The target was 2-C-methyl-D-erythritol 4-phosphate cytidylyltransferase from Nocardioides, an enzyme of isoprenoid precursor synthesis. The site combined exposed strand edges, a hydrophobic patch and several arginines on nearby helices and loops.

Target sequence: MLVVGRRDGLAFEALHGRPLYLHAATSLVAALAGTEVPVTLLVSDADHARVAAGWSGVVRSSRGGGAVEVMTQQEWWSARSSRPAGALLVHDARCPLASAELLRSVLDQQLLAPEVSLATFRPVTDTVKTVDEGRIAGTIDRERLGALIVPTVVSGAVVGRALSEGAVPPLDDTAALVRWMRERGDVELVKGPSLARRVDDRSAVELLECVDELSRTVRH

Starting minibinder: RRRRLRRDVERLRRAAERGSARLLFDDGSVVEAVVEEAPDGFWLTMTSAPYAGYLYPDDRRRDLFR

Folding the sequences together gives this model.
């Protein structure tokens, strides 16, 4: 599943001339190639036609493993009783260079311990300080702090419990999703590669593009 | 070493009792985090940036975050 429908429109910003959500969707389809697992692109009502049109252009140039559906979160949740039980892999367009290899490896790791949900992270490189009443109260050890990225894998047991309780997972907010999973079962952490970093604004997209270009040049 | 870890744990425990903490990053941004105590540390989850982390009372999981 790929979450696209952000209000700020960042998912539609270009990276190497291609919208972020198309990078992410292409990686997700490639990760599930040769499986019967369906791919869902979660969108707002306003973005539905735009995303559907954008994806149809990519399908002509790539090989997918299964059907791709474009739907809102309400449509996805409303159809929940007709979907097979199982783990839910959640991707986000704001990690556009989270590779198919990463997505597949995290999914494969979850399959080895199917009762445990997985959250992917990057180490924090910033100094992080606590603020109390407008003043700095202290420094948090960044060696113990991770920045959440994707994929996030909700175990089949947690998905099944949520369905029976009518509890809607907060799929459009990775931090909220991880909290929601932790309330319902064990969560383990997976460290992701540098290119899988989350981008939150246009400047971060441009920096990631430069980092990706440098990594390709050094390899060759 | 132990003193810095004890201070971090005590600070985070007090934040967990309040339910949240405000975090200042190097770029000057201030982010509110929901803080929850867990058996092996603390979870900090942020509404405007998707950070989460474990702060363990001991060093058993520290190398995972490097």
């Amino acid at each position: 599943m790929l979450v696209v429908g952000r209000r700020d429109g960042l998912a539609f910003e270009a990276l190497h001339g291609r919208p972020l959500y198309l990078h992410a969707a292409t990686s997700l389809v490639a990760a599930l190639a040769g499986t019967e697992v369906p791919v869902t692109l979660l969108v707002s009502d306003a973005d539905h036609a735009r995303v559907a049109a954008g994806w149809s252009g990519v399908v002509r140039s790539s090989r997918g493993g299964g059907a791709v559906e474009v739907m809102t979160q309400q449509e996805w949740w409303s159809a929940r009783s007709s979907r097979p039980a199982g783990a839910l892999l959640v991707h986000d367009a704001r990690c556009p260079l989270a590779s198919a290899e990463l997505l597949r490896s995290v999914l494969d790791q979850q399959l080895l311990a199917p009762e445990v949900s997985l959250a992917t992270f990057r180490p924090v490189t910033d100094t992080v300080k606590t603020v109390d009443e407008g003043r700095i109260a202290g420094t948090i050890d960044r060696e113990r702090l991770g920045a959440l990225i994707v994929p996030t894998v909700v175990s089949g047991a947690v998905v099944g419990r949520a369905l029976s309780e009518g509890a809607v997972p907060p799929l459009d907010d990775t931090a909220a999703l991880v909290r929601w999973m932790r309330e319902r079962g064990d969560v383990e952490l997976v460290k992701g590669p540098s290119l899988a970093r989350r981008v939150d604004d246009r400047s971060a997209v441009e920096l990631l593009e430069c980092v990706d270009e440098l990594s390709r040049t050094v390899r060759h | 070493r132990r003193r810095r870890l004890r201070r971090d744990v005590e600070r985070l425990r007090r934040a967990a009792e309040r339910g949240s903490a405000r975090l200042l990053f190097d770029d000057g941004s201030v982010v509110e985090a929901v803080v929850e105590e867990a058996p092996d540390g603390f979870w900090l989850t942020m509404t405007s940036a998707p950070y989460a982390g474990y702060l363990y009372p001991d060093d058993r999981r520290r190398d995972l975050f490097r």

All structures and outcomes were computed rather than measured, so every statement about binding is a prediction from a modelled interface. Each candidate was built on and compared with the reference, the best design up to that point. The binder had 66 residues, and any residue numbered higher belongs to the target.

## Candidate 1: P57F+F65S

The paired substitutions P57F+F65S gave a predicted gain and were carried forward. Pro57, in the binder's fourth strand, had made no lasting contact. Phe57 lay against target Phe121 and Leu189 and formed a backbone hydrogen bond with Arg144. Those residues had been covered by Phe65 in the binder's tail, whose replacement, Ser65, only grazed Glu143.

The strand also changed register, with position 57 replacing Tyr54 as the backbone partner of Arg144. Phenylalanine offers both a ring and the backbone NH that proline lacks, which may have favored this arrangement, but neither substitution was tested alone.

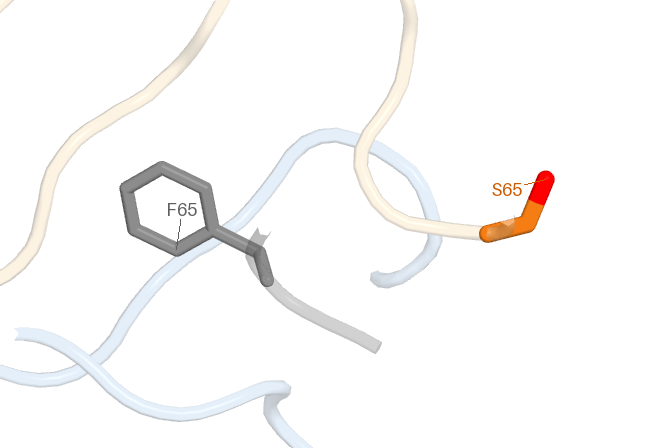
F65S with the old binder laid onto the new pose, the old side chain gray and the new one orange; target residues, blue in close-ups, are too distant to appear here. Here and below, any dashes link polar atoms that lie close in one sampled model; the text counts only contacts that most of the models share.

## Candidate 2: D8R+R22N

D8R+R22N brought a predicted loss. In the binder's helix, Asp8 had hydrogen-bonded to the backbone of target Asp141. Arg8 bonded to the Thr139 backbone instead and formed a salt bridge with Asp141. In the first strand, Asn22 kept the backbone pairing that Arg22 had with Val131. A salt bridge from binder Arg1 to Glu143 disappeared, but the contacts did not clearly explain the loss or assign it to either substitution.

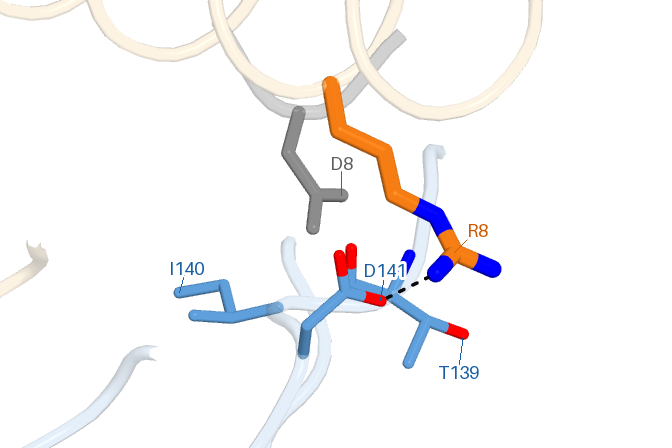
D8R beside target Thr139, Ile140 and Asp141.

## Candidate 3: P50E+G53S

With P50E+G53S, predicted binding was about the same, and the reference stood. Glu50, like the loop proline before it, only brushed target Arg198 and Asp200. Ser53 retained the main-chain hydrogen bond from Gly53 to Leu148, an interaction that needs no particular side chain.

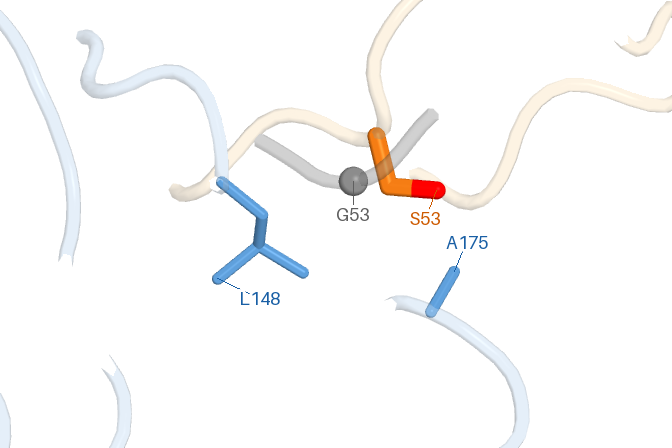
G53S with target Leu148 and Ala175.

## Candidate 4: L5W

The helix substitution L5W is expected to hurt. Leucine and tryptophan both rested against target Arg144, so the larger ring found no new partner, and the Arg1 bridge to Glu143 was again absent. The extra bulk may have been awkward to accommodate.

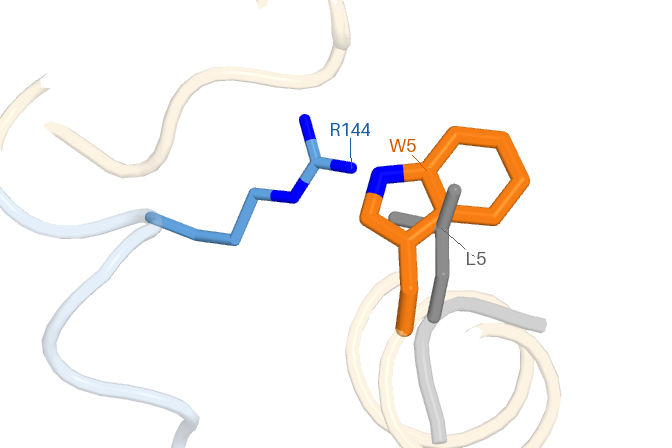
L5W next to target Arg144.

## Candidate 5: Y56R

A predicted loss followed Y56R in the fourth strand. Tyr56 had nestled against target Ile140, Arg144 and Leu145, whereas Arg56 met Leu189 in a shifted pose. The binder also lost the Asp8 hydrogen bond and the contact between Trp43 and Leu148. A flexible, charged side chain was probably a poor replacement for a ring on this largely nonpolar surface.

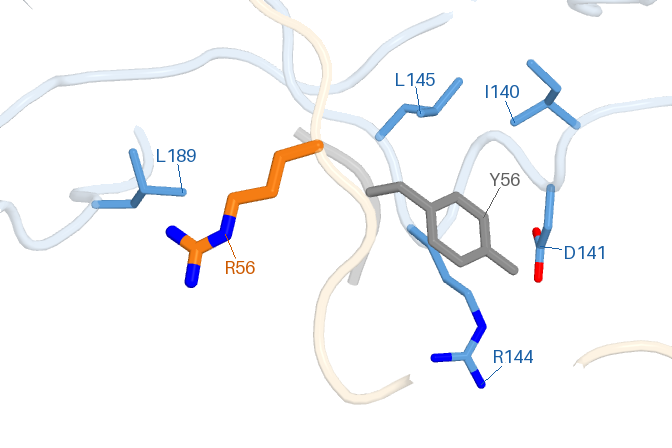
Y56R with target Ile140, Arg144, Leu145 and Leu189.

## Candidate 6: W43K

W43K, in the third strand, is expected to hurt binding. Trp43 had spanned target Leu148, Val178, Arg182 and Leu189. Lys43 exchanged that packing for a hydrogen bond to the Ala175 backbone and placed its positive charge near Arg179, while binder Glu36 lost its salt bridge to Arg182. Reduced hydrophobic burial and charge repulsion plausibly both contributed.

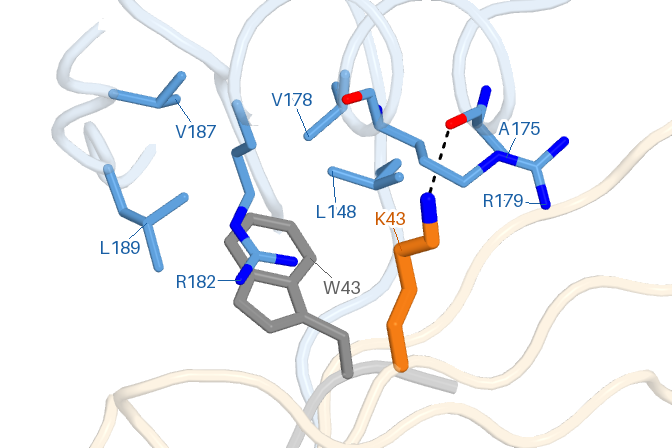
W43K among target Leu148, Ala175, Val178, Arg179, Arg182 and Leu189.

## Candidate 7: E36D

E36D left the prediction essentially unchanged and was not kept. From the second strand, either acid formed salt bridges with target Arg179 and Arg182, suggesting that the shorter side chain had enough reach. The Arg1 bridge vanished here too, which made it a weak explanation for the earlier losses.

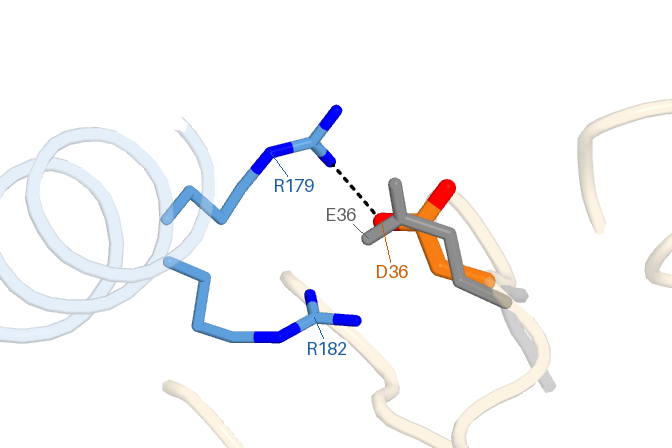
E36D with target Arg179 and Arg182.

## Candidate 8: D8W+L23W

Together, D8W+L23W produced a predicted loss. In the reference, Asp8 bonded to the target backbone at Asp141 and Leu23 touched Val128. The candidate could not be placed reliably on the target, so its contacts were unknown. Crowding by either tryptophan was possible but unproven.

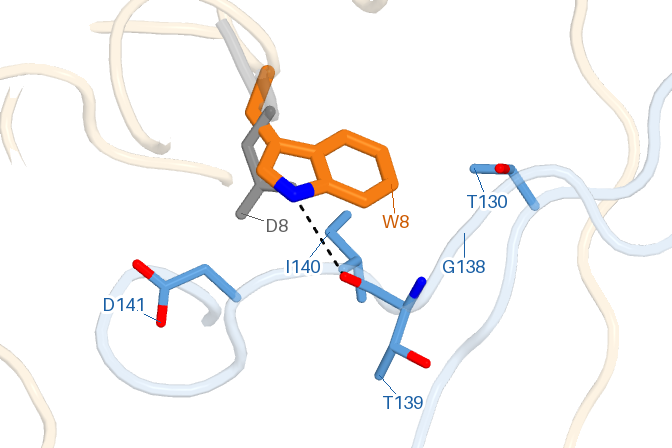
D8W with target Thr130 and the stretch from Gly138 to Asp141.

## Candidate 9: L24M

No appreciable predicted change came from L24M, and leucine stayed. Both residues paired with the backbone of target Lys129 and leaned on Lys129 and Ile136. This first-strand position apparently accepted another hydrophobic side chain of similar size.

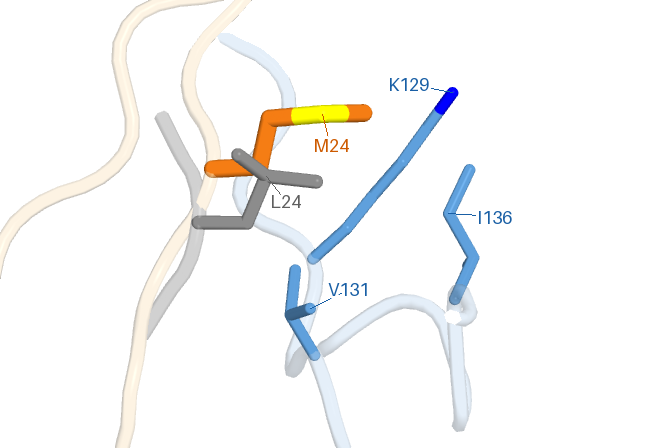
L24M near target Lys129, Val131 and Ile136.

## Candidate 10: D8Y

The single substitution D8Y is expected to hurt. Tyr8 settled against target Thr139 but gave up the hydrogen bond from Asp8 to the Asp141 backbone. A short carboxylate is well suited to accepting a bond from a loop backbone. A preference for it would also fit candidates 2 and 8, although only this one isolated the position.

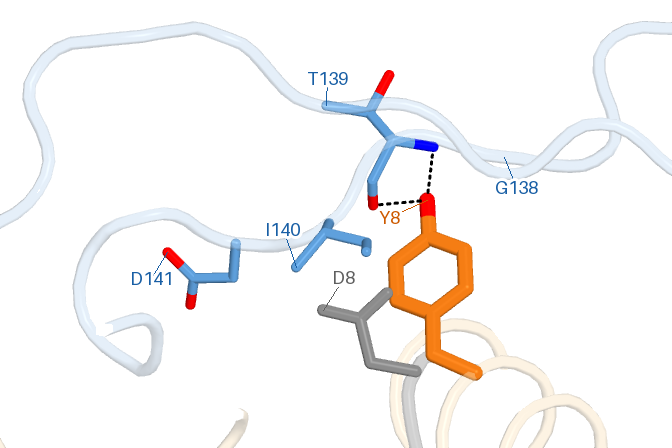
D8Y beside target Gly138, Thr139, Ile140 and Asp141.

## Candidate 11: L55A

L55A yielded a predicted gain and became part of the reference. Leu55, in the fourth strand, had contacted target Phe121, Leu148 and Leu189. Ala55 kept only the backbone hydrogen bond with Gly146, so the contacts alone did not explain the gain. Since Phe57 also used Phe121 and Leu189, a smaller neighbor may have eased crowding.

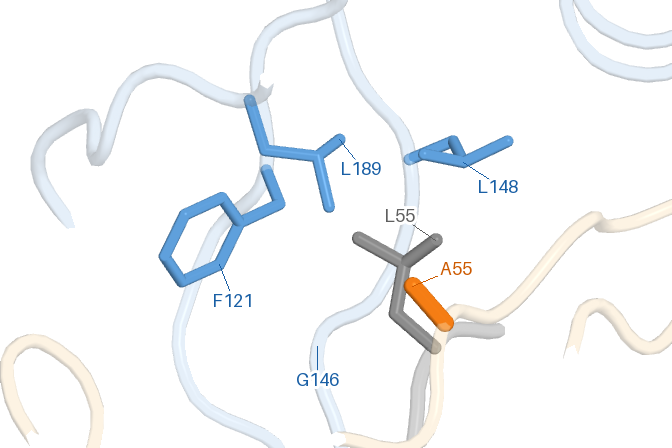
L55A with target Phe121, Gly146, Leu148 and Leu189.

## Candidate 12: D59E

For D59E, the result was a predicted loss. Asp59, in the fourth strand, had formed a salt bridge with target Arg144, which Glu59 scarcely contacted. The charge was the same, so the extra methylene probably misplaced the carboxylate. Unlike position 36, this site distinguished between the two acids.

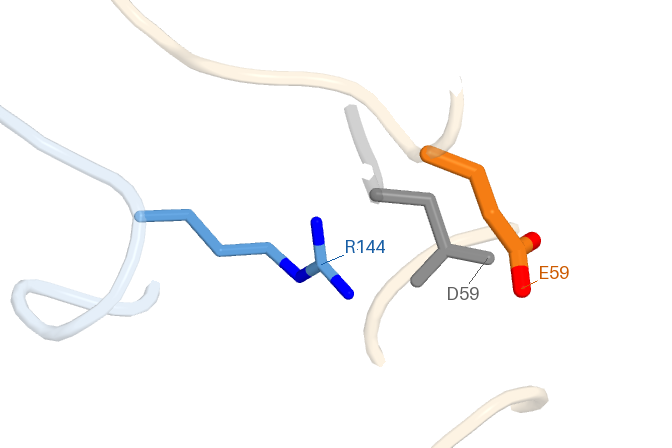
D59E beside target Arg144.

## Candidate 13: F57D

F57D is expected to hurt severely. Phe57 had covered target Phe121 and Leu189 while pairing with the Arg144 backbone, and no dependable pose emerged with aspartate. Placing a small charged group on that hydrophobic patch would be expected both to remove packing and to carry a desolvation cost.

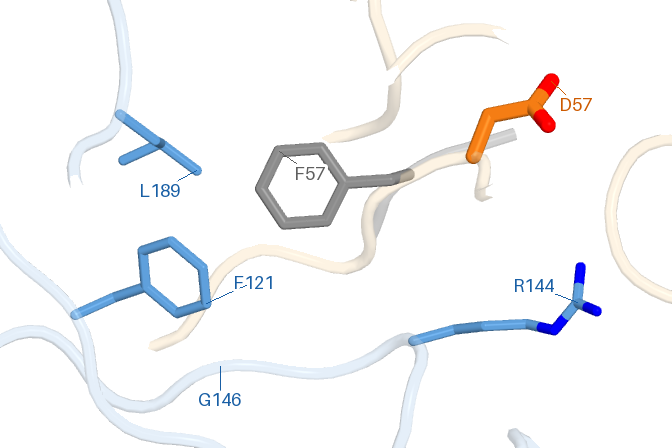
F57D with target Phe121, Arg144, Gly146 and Leu189.

## Candidate 14: Y51K

The loop substitution Y51K caused a large predicted loss. Tyr51 had only skimmed target Asp173, Ala175 and Arg198, and Lys51 made similarly faint contact with Asp126. Farther along the binder, Asp59 traded its salt bridge with Arg144 for a backbone hydrogen bond. The local contacts did not account for so large an effect; tyrosine may have supported the loop leading into the fourth strand.

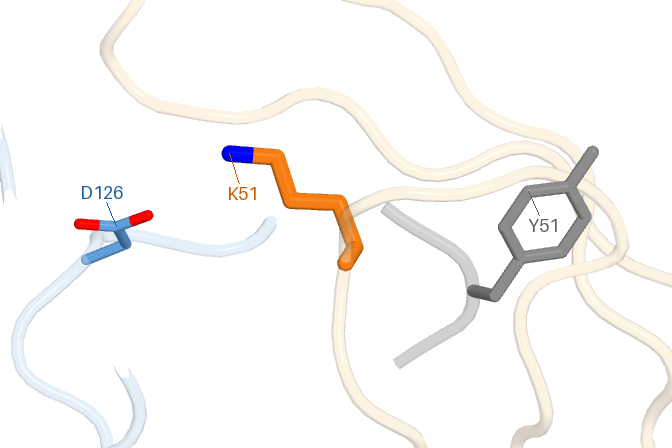
Y51K near target Asp126, with the old binder laid onto the new pose.

## Candidate 15: Y56E

Y56E led to a large predicted loss. It removed the ring that had lain against target Ile140, Arg144 and Leu145, and the resulting pose was too uncertain to interpret. Arginine had also fared poorly here, suggesting a need for aromatic or hydrophobic surface that neither charge could supply.

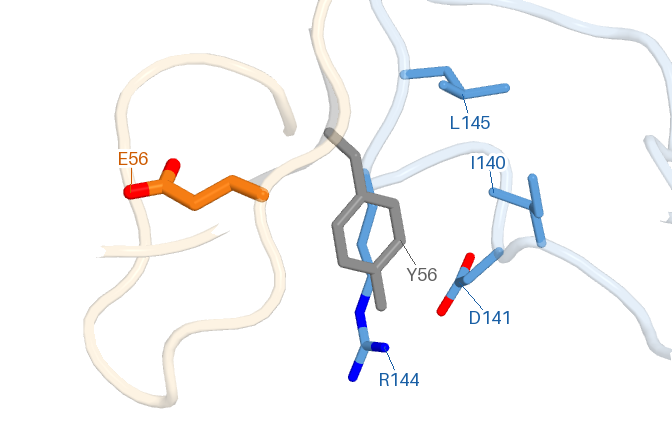
Y56E with target Ile140, Asp141, Arg144 and Leu145.

## Candidate 16: D58Y

D58Y is expected to help, and it was kept. Asp58 had hardly reached target Arg144, whereas Tyr58 packed against Ile140, Arg144 and Leu145, the surface previously held by Tyr56. Binder Leu23 gained contact with Thr130 and Thr45 hydrogen-bonded to Arg179, while Gly53 lost its backbone pairing with Leu148. The gain probably reflected a repositioned strand as well as the added ring.

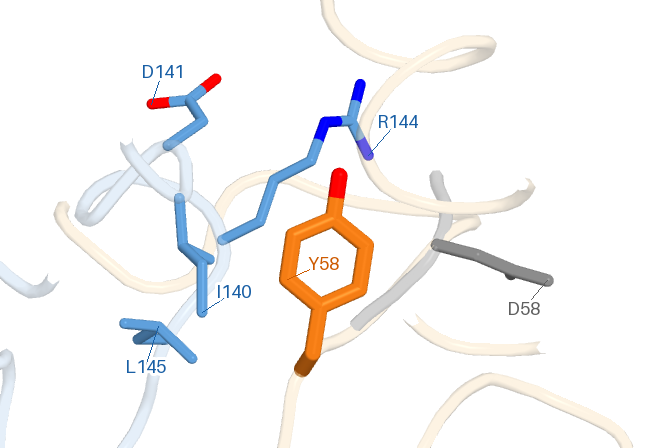
D58Y with target Ile140, Arg144 and Leu145, the old binder laid onto the new pose.

## The final design

The best design was candidate 16, which carried L55A+P57F+D58Y+F65S and showed a large predicted gain over the start.

Final sequence: RRRRLRRDVERLRRAAERGSARLLFDDGSVVEAVVEEAPDGFWLTMTSAPYAGYAYFYDRRRDLSR

In its confidently modelled interface, the fourth strand had shifted register again. Binder Ala55, Phe57 and Asp59 now paired with the backbones of target Leu148, Gly146 and Arg144, respectively. Tyr56 had moved onto Val124, Leu145 and Ala147, and Leu64 covered Phe121.

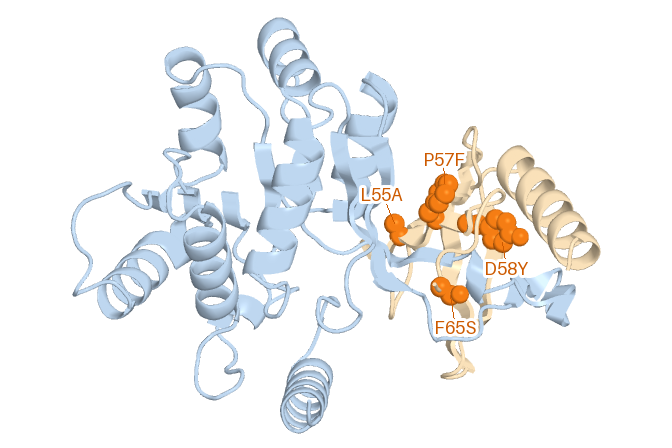
The final complex, with the target pale blue, the binder pale orange and side chains that differ from the start as orange spheres.

## What this target wants

The predictions favored backbone pairing along two target segments: Lys129 to Val131 with binder positions 22 and 24, and Arg144 to Leu148 with positions 55, 57 and 59. Around that framework they favored aromatic packing, with Trp43 and Phe57 at target Leu189 and with Tyr56 and Tyr58 at Leu145. Alanine was preferred to leucine at 55, while leucine or methionine served at 24. The favored polar residues were either acid at 36, facing Arg179 and Arg182, and aspartate at 8 and 59.

The predictions argued against charged replacements for the rings at 43, 51, 56 and 57, and against bulky aromatics at helix positions 5 and 8. Most of these preferences were tested before the last register shift, so those in and near the fourth strand are less certain in the final pose.